The surface covered by this nanobody was a largely acidic stretch of loops, helix ends and strand edges on a Fur family ferric uptake transcriptional regulator from Allocatelliglobosispora scoriae. All structures were computer models, and the effects on binding were predicted from them, not measured.

The target sequence was: MTMSSATESATATSPVELLREAGLRVTSQRLAVLAALAEGHVDVETLTARARERLGTLSSQAVYEMLQRFVEVELVRRFHPPTGPIVFELDMDAHDHAVCTACGRIENVPATSRRPPTPPGWSVRETVHIGTCPACHLHV

The starting nanobody was: EVQLVESGGGLVQAGGSLGLSCSASGLTFSDYRMGWYRQAPGKQREFVARILESGVTVYADTVKGRFTISRDNAKNTVYLQMNSLKPEDTAVYYCSSYSSRGGRYWGQGTLVTVSS

Numbering runs sequentially along each chain, not by an antibody scheme. In the starting model, the binder's framework and CDR2 lay against target E21 to G23 and E72 to E74. CDR1 reached target E74, D91 and S123, while CDR3 ran from D91 toward R115 and the strand around T127.

The first mutant replaced R with Y at position 101, in CDR3, and the predicted consequence was stronger binding. The arginine had formed a salt bridge with target D96 and a hydrogen bond to T127, but sat near the like charge of R115. Tyrosine gave up the salt bridge, kept the backbone hydrogen bond to R115, and packed against R115, V124, R125 and E126. A neutral ring may have suited this arginine-flanked patch, although the pose also shifted and altered contacts elsewhere. This became the running best.

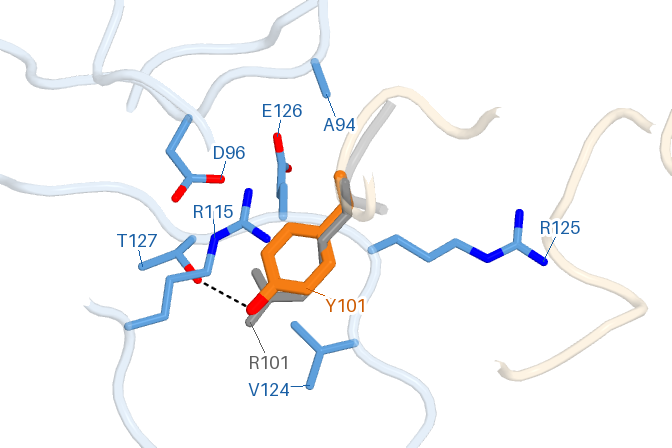
R to Y at position 101 near target D96, R115 and V124 to T127, with the old side chain gray, the new one orange and target residues blue. Each close-up shows one of several predicted models, with close polar atoms joined by dashes; the text counts only contacts that most of the models share.

Y to L at position 101 was classed as sharply lowering predicted affinity. No reliable pose emerged, so tyrosine stayed. Its broad, flat ring had rested against target R115 and V124 to E126, and a smaller, branched side chain perhaps could not cover that surface.

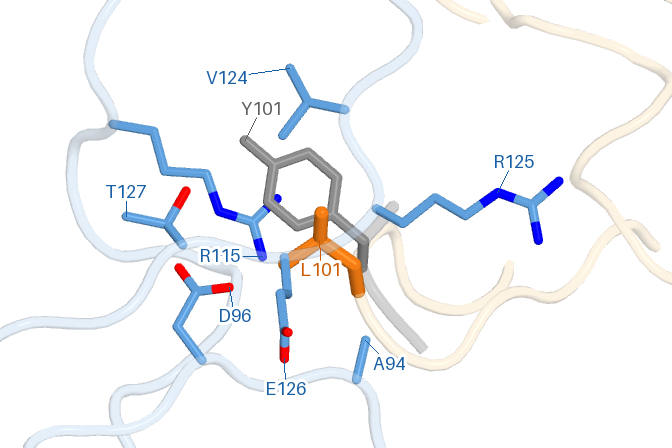
Y to L at position 101, overlaid on the earlier pose beside target R115 and V124 to T127.

E to T at position 53, in CDR2, was expected to improve binding. The glutamate had placed its negative charge close to target E74. Threonine removed that likely repulsion and hydrogen-bonded to E74 through both side chain and backbone. The replacement joined the running best.

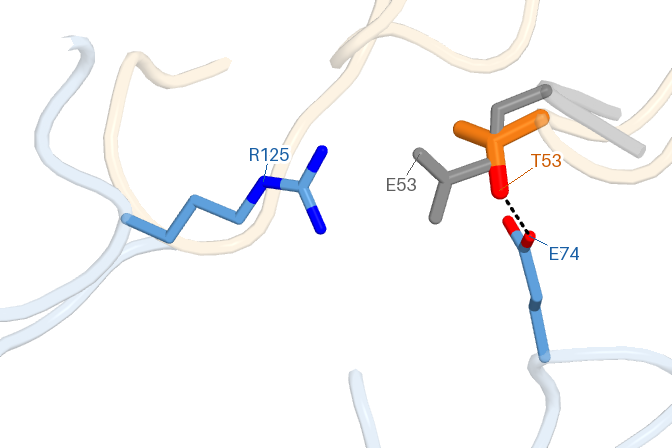
E to T at position 53, with target E74 and R125.

For Y to H at position 105, in CDR3, the models showed essentially no difference in complex formation. Neither residue made a lasting contact with the target, though binder Y98 gained packing against target M92. The replacement was not retained.

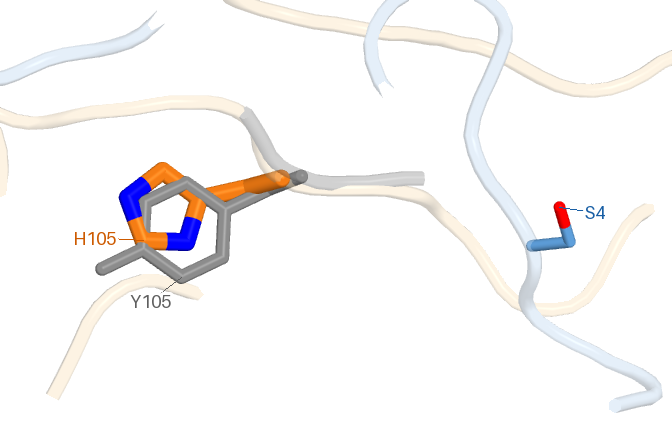
Y to H at position 105, with target S4.

F to V at position 29, in CDR1, came next, with a predicted outcome of little change in affinity. Neither side chain engaged the target steadily. Elsewhere, binder Y98 picked up target M92, while the running best's D31 salt bridge to target R125 and Y101 hydrogen bond to target T127 disappeared. The running best stood.

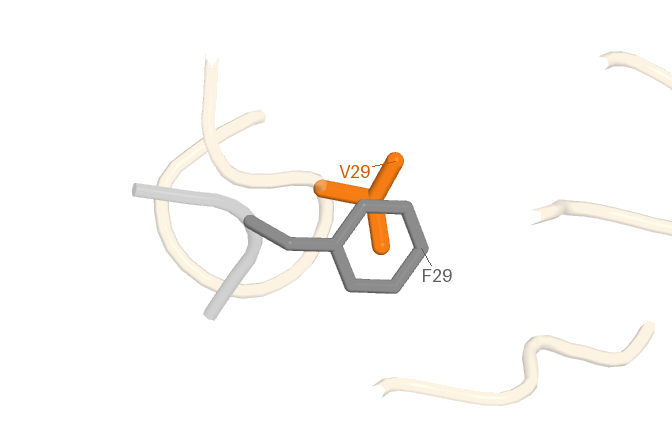
F to V at position 29, with no target residue near enough to draw.

The predicted consequence of S to T at position 99, in CDR3, was greatly weakened binding. The serine had only grazed target A94, yet the mutant could not be placed with confidence. Its contacts did not explain so large an effect.

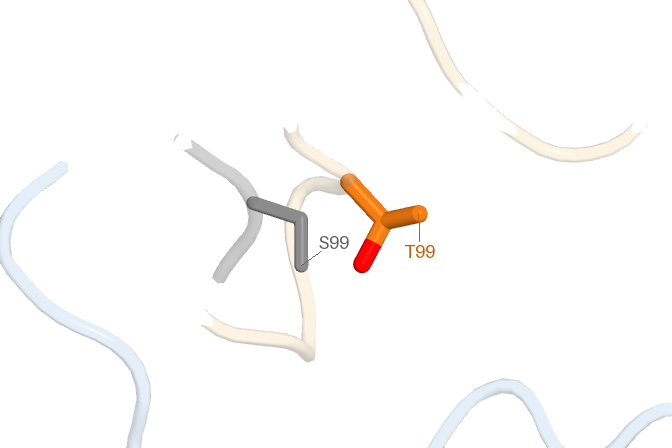
S to T at position 99, with no target residue within drawing range.

S to A at position 99 was rated strongly affinity-lowering in the models, again without a dependable pose. Since adding a methyl group and removing the hydroxyl both fared badly, serine may have helped shape the loop between the contacting residues Y98 and S100. It was kept.

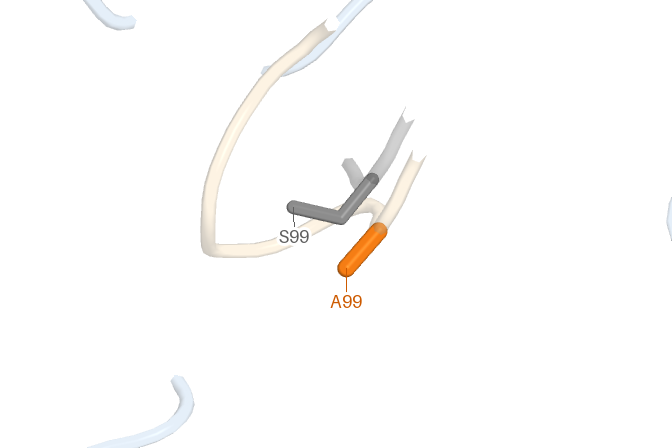
S to A at position 99, with no target residue close enough to show.

Combining F to V at position 29, T to K at position 57 and V to L at position 58 was expected to weaken binding. Positions 29 and 57 made no sustained target contact, and leucine at 58, in CDR2, rested on target A22 as valine had. Binder Y98 gained packing on target A94 and S100 a hydrogen bond to D91, but the hydrogen bonds from D31 to target S123 and from Y101 to target T127 were lost. No single replacement could be blamed, and the set was dropped.

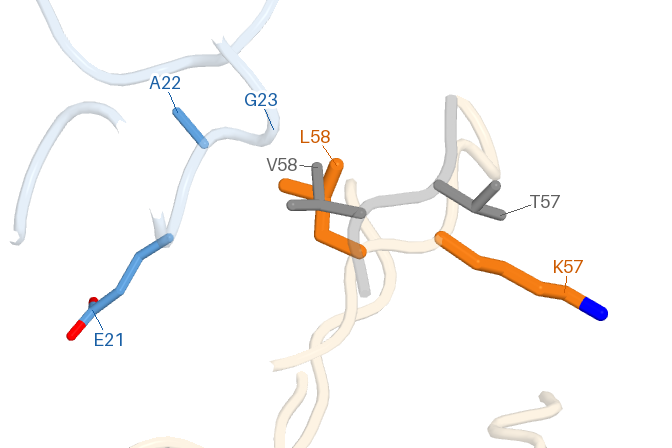
V to L at position 58 and T to K at position 57, with target E21, A22 and G23.

T to R at position 53 brought a large predicted loss in complex formation. A positive charge beside target E74 might look attractive, but no credible pose replaced the one in which threonine had bonded to it. With glutamate also inferior here, the site seemed to prefer a short, neutral, polar side chain, and threonine remained.

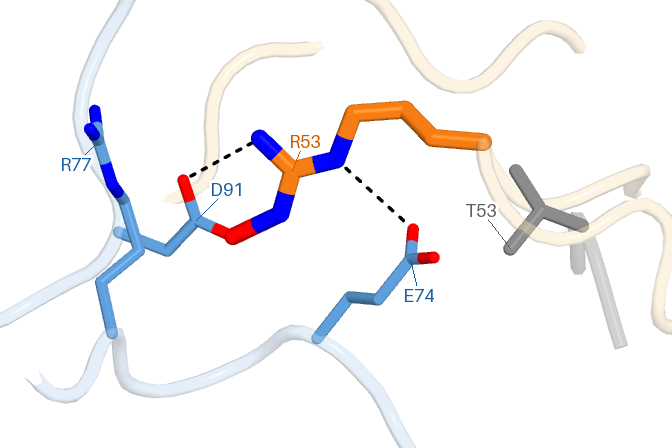
T to R at position 53, with target E74, R77 and D91.

Another mutant joined F to V at position 29, V to L at position 58 and Y to H at position 105, and the predicted outcome was a gain of affinity. Of these, only position 58 held a steady contact, still with target A22. Binder T53 gained packing on target E74 and Y98 on M92, while hydrogen bonds from R50 to the target's E21 backbone and from Y101 to T127 went away. The replacements at 29 and 105 had each been neutral alone, and leucine was never tested by itself, so the credit belonged to the combination. All three entered the running best.

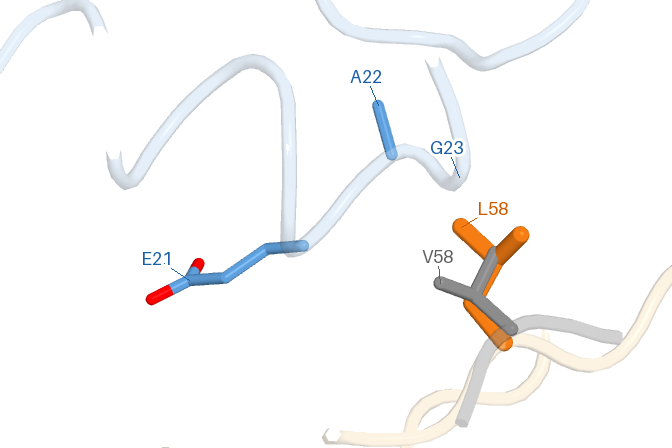
V to L at position 58, with target E21, A22 and G23.

R to N at position 33, in CDR1, had the predicted consequence of much weaker binding. Arginine had formed salt bridges with target E74 and D91, besides packing on E74 and hydrogen-bonding to its backbone. Asparagine yielded no trustworthy pose, presumably because it lacked the charge and reach to span those acids. Arginine stayed.

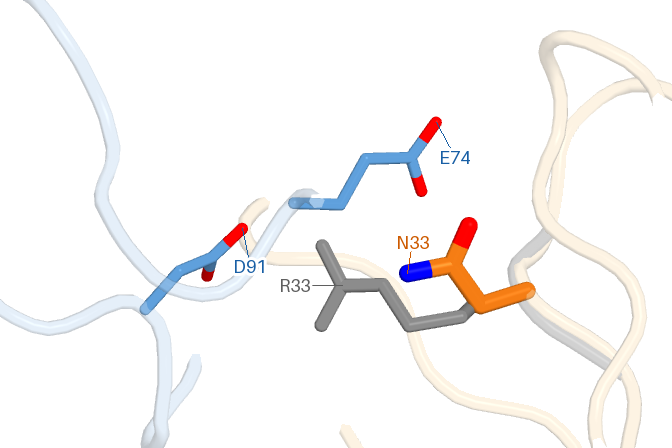
R to N at position 33, superimposed on the earlier pose with target E74 and D91.

Reverting L to V at position 58, Y to R at position 101 and H to Y at position 105 together was classed as markedly lowering predicted affinity. Valine still met target A22, and position 105 still had no regular partner. Arginine recovered its bonds to target D96 and T127, but lost E126 and again approached the positive R115, and the pose shifted. This agreed with the earlier preference for tyrosine at 101, without isolating it. The running best was unchanged.

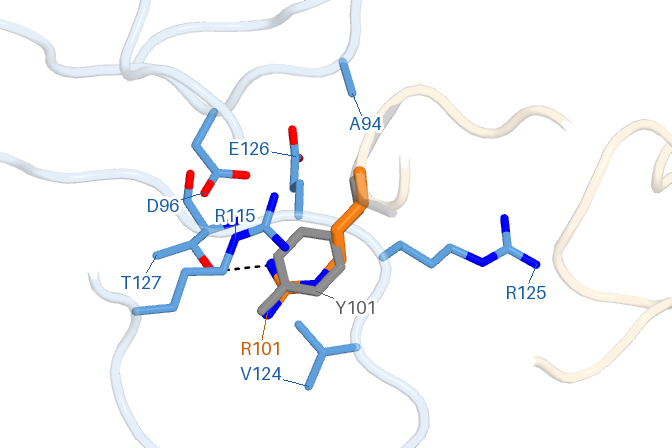
Y to R at position 101, with target D96, R115 and V124 to T127.

Y to R at position 98, in CDR3, was expected to weaken binding severely, and was not kept. Tyrosine had packed along target D91, M92 and D93, hydrogen-bonding to D91 and the backbone of D93. Despite those acidic neighbours, arginine gave no convincing pose, suggesting that ring shape mattered more than opposite charge.

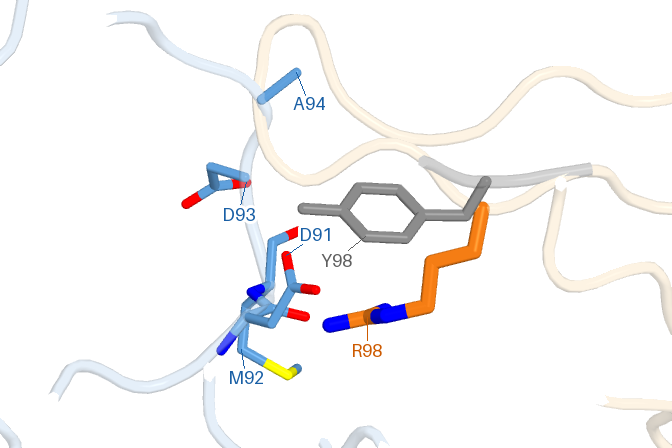
Y to R at position 98, placed on the earlier pose with target D91 to A94.

For Y to F at position 98, the computed effect on complex formation was a loss, though a less drastic one. Phenylalanine preserved the packing on target D91 to D93 but lost the hydrogen bonds. A new bond from binder S100 to target D91 apparently did not compensate. The comparison pointed to a real contribution from the hydroxyl, and tyrosine was retained.

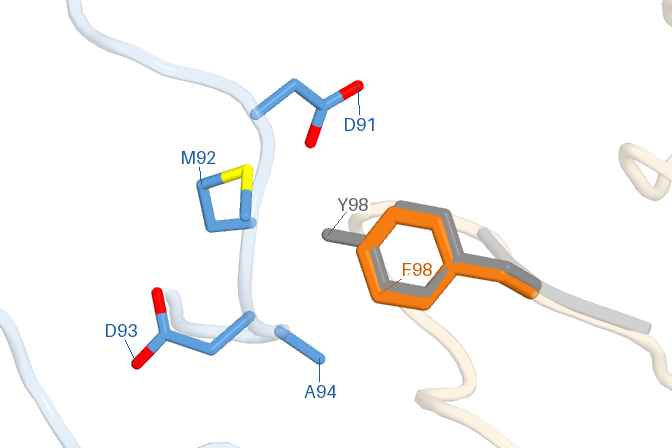
Y to F at position 98, with target D91 to A94.

With Y to E at position 98, the predicted outcome was a large loss of affinity. The binder adopted a different pose, leaving the glutamate near the like charge of target E21 and without any of tyrosine's contacts. Losing the ring and bringing an acid toward target D91 and D93 probably disfavored the original arrangement. The mutant was set aside.

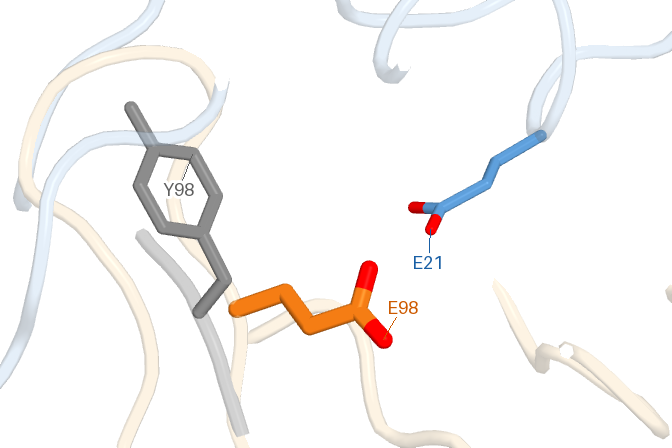
Y to E at position 98, with the old binder laid onto the new pose beside target E21.

Replacing D with T at position 31, L with I at position 52 and Y with Q at position 101 resulted in weaker predicted binding. In CDR1, threonine merely brushed target S123, to which aspartate had hydrogen-bonded. In CDR2, isoleucine kept leucine's packing on target V73 and E74. Glutamine held on to target R115 and E126 and gained a hydrogen bond to T127, but lost V124 and R125. The changes at either 31 or 101 could plausibly have been responsible, and none of the three was carried forward.

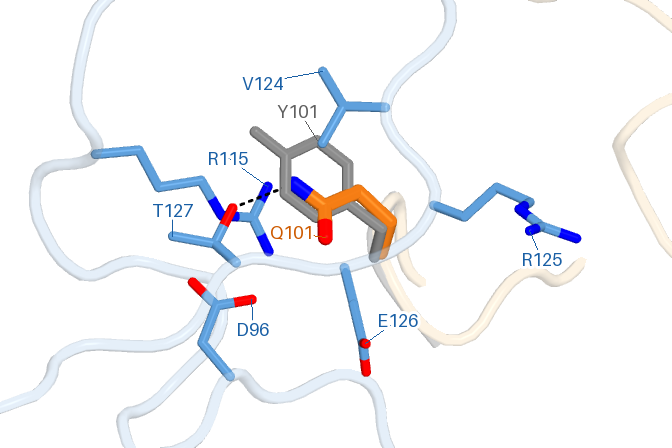
Y to Q at position 101, with target D96, R115 and V124 to T127.

The overall best design thus carried F to V at position 29, E to T at position 53, V to L at position 58, R to Y at position 101 and Y to H at position 105. Its modelled interface was confident, and it was predicted to bind far better than the start.

Its sequence was: EVQLVESGGGLVQAGGSLGLSCSASGLTVSDYRMGWYRQAPGKQREFVARILTSGVTLYADTVKGRFTISRDNAKNTVYLQMNSLKPEDTAVYYCSSYSSYGGRHWGQGTLVTVSS

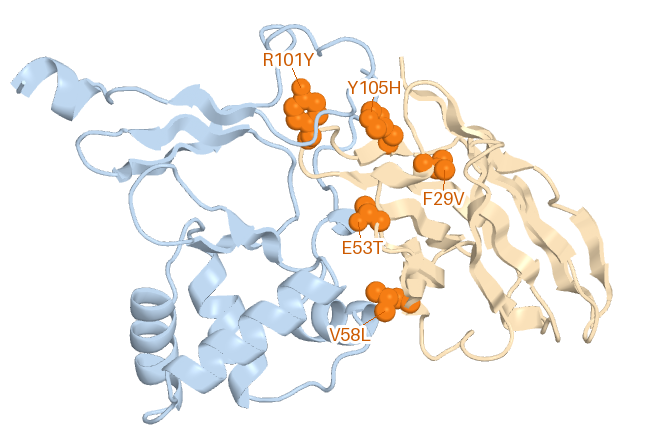
The whole final complex, with the target pale blue, the binder pale orange and side chains differing from the start as orange spheres.

For this target, the predictions favored arginine at binder position 33 to span target E74 and D91, and a short, neutral hydrogen-bonding residue at 53 beside E74. They favored tyrosine at 98, with both ring and hydroxyl against target D91 to D93, and at 101, lying across target R115 and V124 to E126. Serine was preferred at 99, possibly for loop shape. Supporting contacts, not tested singly, came from binder F47 and R50 at target E21, L58 at A22, L52 at V73 and E74, D31 at S123, and S100 at R77 and the H95 backbone. The models argued against charged side chains at 53 and 98, against leucine or arginine at 101, and against assuming that an acidic surface would welcome arginine wherever it was placed.